The binder covers a surface that joins two helical stretches of the target, one at the N-terminus and one further along the chain, with the neighbouring strands and the C-terminal loop. Charged side chains, hydrophobic residues and exposed backbone lie side by side there. The target is a GntR family transcriptional regulator from Bacillus, possibly a single domain of it, and the binder is an antibody Fv.

Target sequence: MELFKRTNLDKTELLLLYIMKELEADKAPVKLSYNQLQDYLRANRNTTSKAIKGLKEQGLLSVTVGQGKASNTYQLILGTKV

Starting design: VH: QVQLQESGPGLVKPSETLSLTCTVSGFSVSDYNSHWVRQAPGKGLEWLGVISTEGKTKYNTPFTSRLTISVDTSKNQFSLKLSSVTAADTAVYYCARELRYALEHWGQGTLVTVSS VL: EIVLTQSPDFQSVTPKEKVTITCRASQSVINLLHWYQQKPDQSPKLLIKHAEFLQSGIPSRFSGSGSGTDFTLTINSLEAEDAATYYCQQHLGLPLTFGQGTKLEIK

All structures and outcomes described here came from computation, and none was checked in the laboratory. Binder residues are marked HC (heavy chain) or LC (light chain), and residues without a chain label belong to the target. Numbering runs sequentially along each chain and follows no antibody scheme. Each step was made on the current lead, the best design up to that point, and compared with it.

## Step 1: HC position 101

HC Y101->F removed a hydroxyl group from an aromatic ring in CDR-H3. The starting design could not be placed reliably on the target, so the tyrosine had no assignable contacts.

The change brought a large predicted gain in affinity, and the variant became the current lead. The phenylalanine lay among L3, R6, T7, L60 and G79, where separate parts of the target chain meet. This site probably suits a plain ring because a hydroxyl would be buried there without a good hydrogen-bond partner.

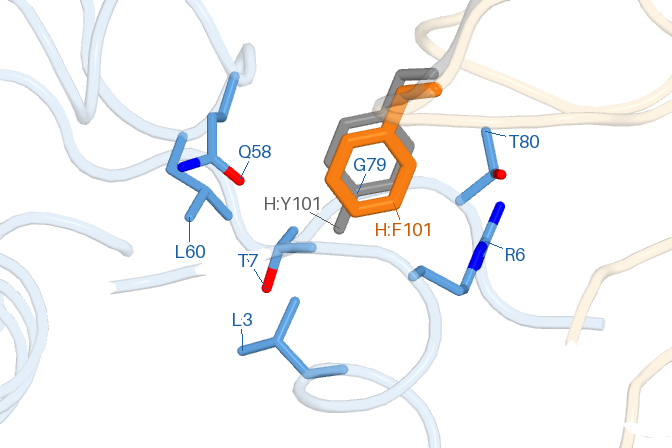
HC Y101->F, with the old side chain in gray, the new one in orange and target residues, including L3, R6, T7, L60 and G79, in blue. Only one of the repeated predictions is pictured each time, with dashes for its possible hydrogen bonds; the description keeps to bonds found in a majority of the models.

## Step 2: HC position 98

HC E98->I put a branched hydrophobic residue in place of a CDR-H3 glutamate that formed a salt bridge with R6.

This was predicted to impair binding severely and was not kept. No dependable binding orientation remained. Isoleucine cannot pair with arginine, so the likely cost was leaving R6 at the interface without its countercharge.

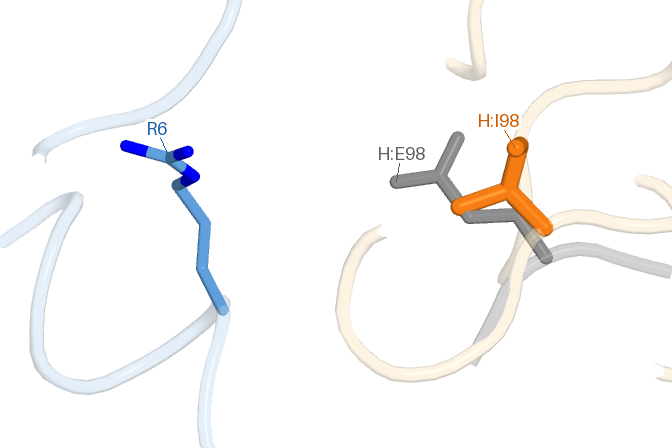
HC E98->I beside target R6.

## Step 3: HC position 56

In CDR-H2, HC K56->W replaced a lysine that rested against V82, the target's last residue.

Tryptophan was expected to reduce affinity greatly, and the lysine stayed. The modelled complex was too uncertain to show new contacts. A broad, rigid indole may not fit where a flexible lysine could bend around the chain end.

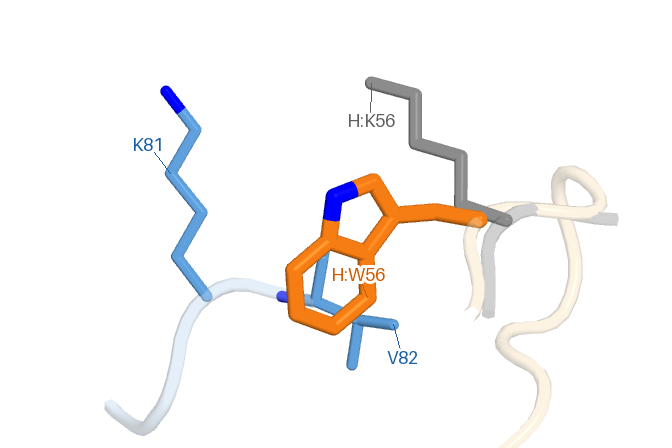
HC K56->W near target K81 and V82, with the variant superimposed on the earlier design's pose.

## Step 4: HC position 31, LC positions 91 and 94

This step combined HC D31->E, LC H91->W and LC L94->I. In the current lead, HC D31 grazed K5, LC H91 made marginal contact with R6 and T80, and LC L94 lay against T80 and V82.

The result was a large predicted loss, and all three changes were dropped. The variant had no well-defined position on the target. Crowding by the tryptophan near R6 and T80 is plausible, but its effect could not be separated from those of the two more conservative changes.

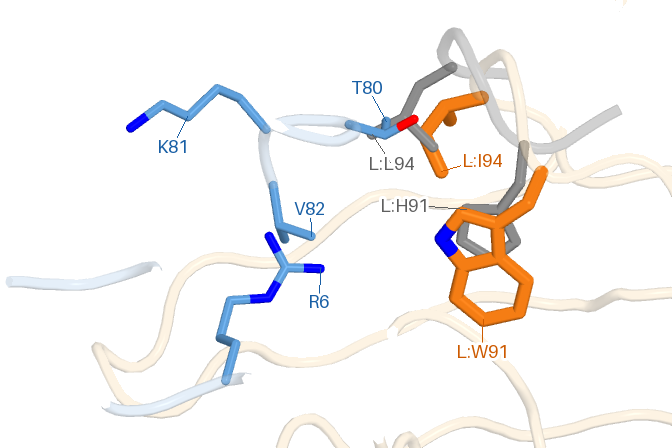
LC L94->I and LC H91->W with target R6, T80, K81 and V82.

## Step 5: HC positions 53 and 100, LC position 32

HC T53->Y, HC R100->Q and LC L32->Q were made together. HC T53 had contacted K5, and LC L32 had contacted I77. HC R100 had leaned on Q58 while its backbone hydrogen-bonded to that of R6.

The combination was predicted to improve binding markedly and became the current lead. HC Y53 reached both K5 and R6, and HC Q100 preserved the arginine's contacts. LC Q32 stayed against I77 and added a hydrogen bond to the backbone of G59. Elsewhere, LC E52 gained a salt bridge with K56 and LC H91 settled against T80, while HC F101 lost contact with L3. The new hydrogen bond may have helped, as may the removal of a positive charge near R6, but no single change could be credited.

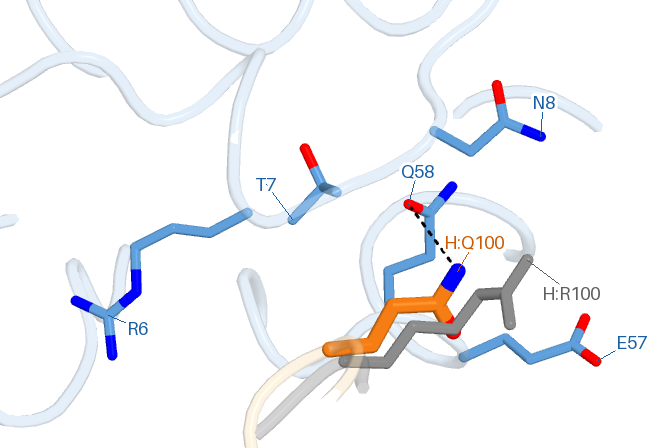
HC R100->Q with target R6, T7, N8, E57 and Q58.

## Step 6: LC positions 30, 53 and 94

LC I30->F, LC F53->S and LC L94->Q altered all three light-chain CDRs. The isoleucine had touched Q75 and I77, the phenylalanine had covered K53, K56 and E57, and the leucine had met T80 and V82.

Together they were expected to reduce affinity, so the current lead stood. LC F30 kept the same partners, but LC S53 only brushed E57 and LC Q94 retained T80 alone. LC L92 gained a backbone hydrogen bond to T80, whereas LC H91 lost its packing there. Reduced nonpolar coverage of the helix and the C-terminal loop offers a likely explanation for the combined result.

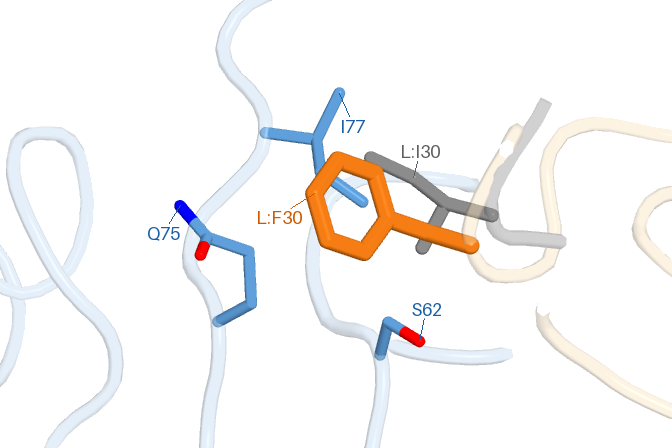
LC I30->F with target S62, Q75 and I77.

## Step 7: HC position 99

HC L99->V shortened a CDR-H3 side chain that had no consistent contact with the target.

Predicted affinity was essentially unchanged, and leucine was retained. Valine did not engage the target either, which probably explains the tolerance. HC E54 came close to the like-charged E2, with no evident net penalty.

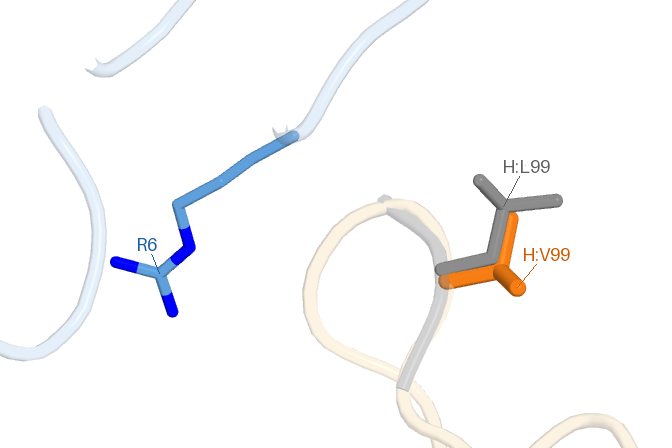
HC L99->V and target R6.

## Step 8: HC position 52

HC S52->R introduced a long, positively charged side chain where a small CDR-H2 serine had sat against V82.

A large predicted loss followed, and the change was discarded. With no trustworthy model of the complex, the cause remained open. Arginine may have been too large for the space, or been repelled by the nearby R6 and K81.

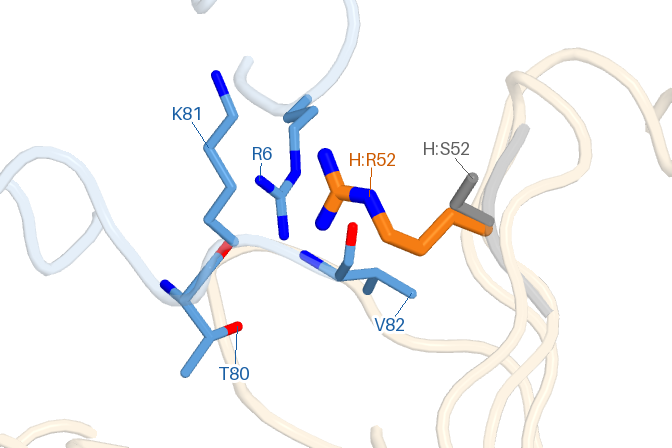
HC S52->R overlaid on the earlier design's pose, with target R6, T80, K81 and V82.

## Step 9: HC position 101, LC positions 32 and 53

HC F101->Y and LC Q32->L restored two starting residues and were joined by LC F53->Y. HC F101 had been surrounded by R6, T7, L60 and G79. LC Q32 had bonded to the G59 backbone and touched I77, and LC F53 had lain across K53, K56 and E57.

The set was predicted to impair binding strongly and was not carried forward. Its placement on the target was unresolved. The result agreed with the preference for phenylalanine in step 1, and leucine cannot make glutamine's side-chain hydrogen bond, although the share of each change was unknown.

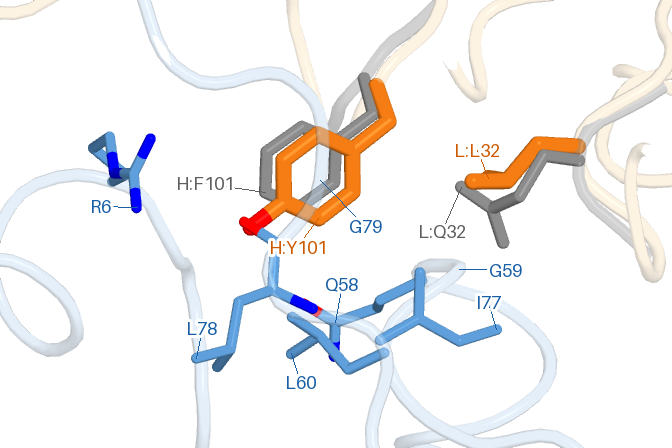
HC F101->Y and LC Q32->L among target residues including R6, G59, L60, I77 and G79.

## Step 10: LC position 30

LC I30->T made a CDR-L1 residue smaller and more polar. The isoleucine had nestled against Q75 and I77.

Threonine was expected to reduce affinity sharply, so isoleucine remained. No clear binding mode emerged. Because both residues branch at the beta carbon, the loss suggests that hydrophobic bulk mattered here and that branching alone was insufficient.

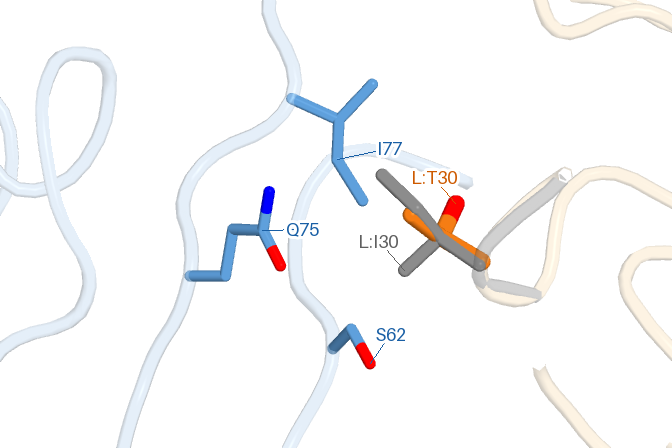
LC I30->T placed on the earlier design's pose, beside target S62, Q75 and I77.

## Step 11: HC position 100, LC positions 30 and 92

The changes were HC Q100->N, LC I30->Y and LC L92->H. HC Q100 had made the backbone hydrogen bond with R6 and touched Q58. LC I30 had contacted Q75 and I77, and LC L92 had only skimmed I77 and T80.

This variant showed a predicted loss and was set aside. HC N100 kept both interactions, LC Y30 extended its reach to S62, and LC H92 retained only a faint contact with T80. LC Q32 also packed against G59. These largely preserved contacts did not explain the loss.

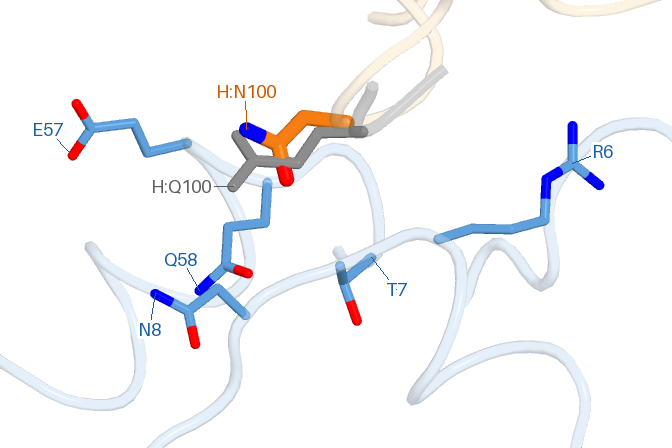
HC Q100->N with target R6, T7, N8, E57 and Q58.

## Step 12: HC position 53

HC Y53->D exchanged the CDR-H2 ring that lay along K5 and R6 for a short acidic side chain.

The change was predicted to be about neutral for binding, and the current lead kept its tyrosine. Aspartate gave up those contacts and sat near the similarly charged E2, while HC F101 regained L3. The ring therefore appeared dispensable, perhaps because small adjustments elsewhere compensated for it.

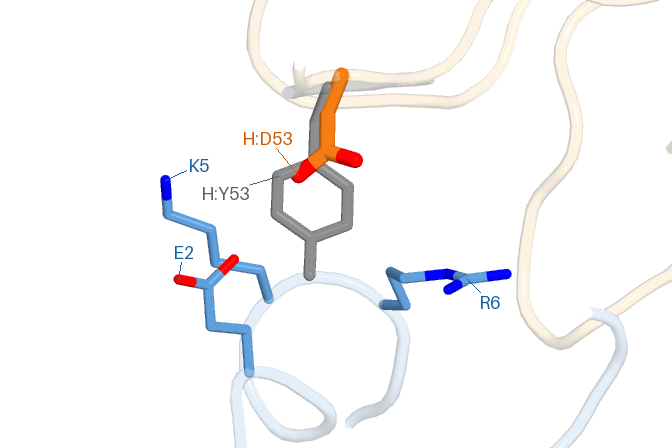
HC Y53->D with target E2, K5 and R6.

## Step 13: HC position 98

HC E98->W substituted a large aromatic residue for the glutamate paired with R6.

The predicted loss of affinity was large, and glutamate was kept. Tryptophan found no stable target contact. The contacts of HC K56 with V82 and of HC F101 with R6 disappeared, as did the salt bridge from LC E52 to K56, although LC L92 gained a backbone hydrogen bond to T80. Taken with step 2, this suggests that hydrophobic bulk cannot stand in for the charge pair, which may also help position the surrounding interface.

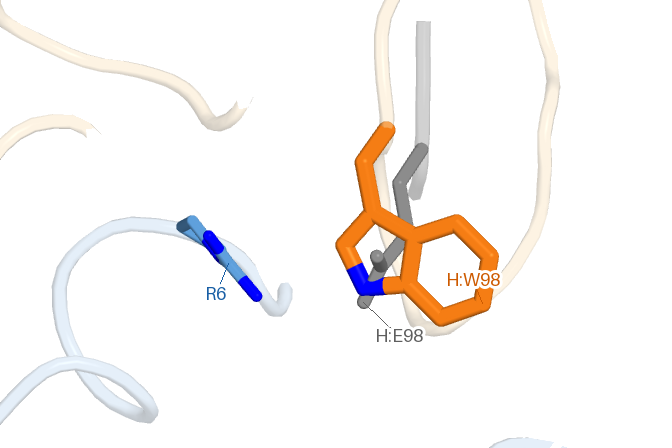
HC E98->W beside target R6.

## Step 14: LC position 92

LC L92->G removed a CDR-L3 side chain that made only glancing contact with I77 and T80.

Glycine was predicted to impair binding greatly and was not adopted. The complex could no longer be modelled with confidence. Such light contacts do not account for so large an effect, and it is possible that glycine loosened the loop or removed support for neighbouring binder residues.

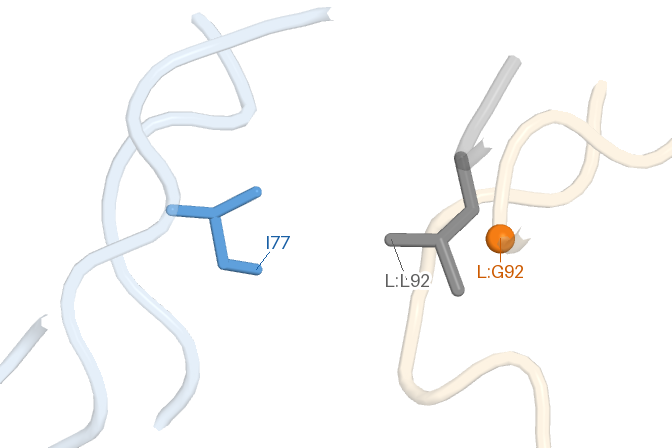
LC L92->G near target I77.

## Step 15: HC position 33

HC N33->Y enlarged a CDR-H1 residue that had been just within reach of R6 and V82.

The change was expected to enhance affinity, and the variant became the current lead. Tyrosine packed against both R6 and V82 and formed a hydrogen bond to E2. HC F101 recovered its contact with L3, while HC S52, HC K56 and LC L94 all lost theirs with V82. The ring probably filled space that asparagine had left open, taking over V82 while its hydroxyl found a polar partner.

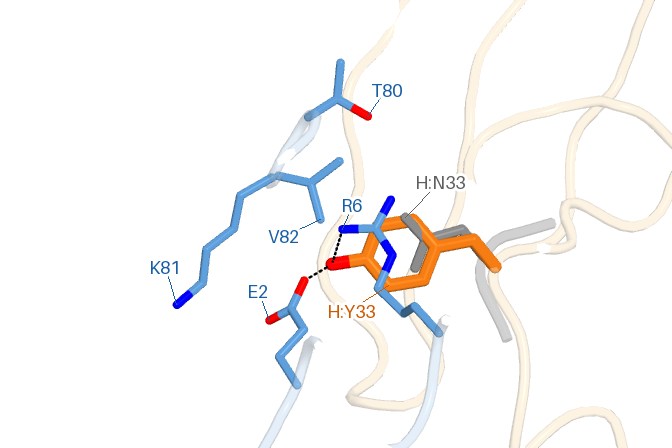
HC N33->Y with target E2, R6, T80, K81 and V82.

## The resulting design

The design from step 15 was the best overall, with a large predicted gain in affinity over the start and a confidently modelled interface. It carried HC N33->Y, HC T53->Y, HC R100->Q, HC Y101->F and LC L32->Q.

Final sequence: VH: QVQLQESGPGLVKPSETLSLTCTVSGFSVSDYYSHWVRQAPGKGLEWLGVISYEGKTKYNTPFTSRLTISVDTSKNQFSLKLSSVTAADTAVYYCARELQFALEHWGQGTLVTVSS VL: EIVLTQSPDFQSVTPKEKVTITCRASQSVINQLHWYQQKPDQSPKLLIKHAEFLQSGIPSRFSGSGSGTDFTLTINSLEAEDAATYYCQQHLGLPLTFGQGTKLEIK

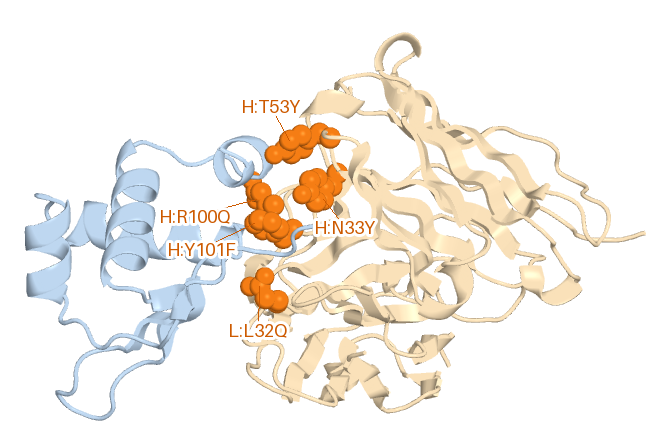
The whole final complex, with the target in pale blue, the binder in pale orange and the side chains that differ from the start as orange spheres.

## What the predictions favor

The predictions favor a binder organized around target R6, with an acid at HC 98 to pair with its charge and the backbone of HC 100 to bond with its main chain. Beside it, they favor phenylalanine at HC 101, whose ring reaches L3, T7, L60 and G79, and tyrosine at HC 33, which spans E2, R6 and V82. An aromatic hydroxyl thus appears useful where a polar partner is available. HC D31 added a salt bridge with K5 in the final model.

On the light chain, the favored pattern is polar groups facing exposed target backbone, flanked by hydrophobic side chains. LC N31, LC Q32 and LC H50 supplied hydrogen bonds to the backbone between E57 and L61. Isoleucine at LC 30 covered Q75 and I77, while phenylalanine at LC 53 lay along the helix, next to the salt bridge from LC E52 to K56. Of these positions, only LC 30 was tested alone.

HC 53 and HC 99 each tolerated a single substitution. The predictions argue against replacing the acid at HC 98 with a hydrophobic residue, returning a hydroxyl to HC 101, placing bulky residues such as arginine at HC 52 or tryptophan at HC 56, and trimming LC 30 to threonine or LC 92 to glycine.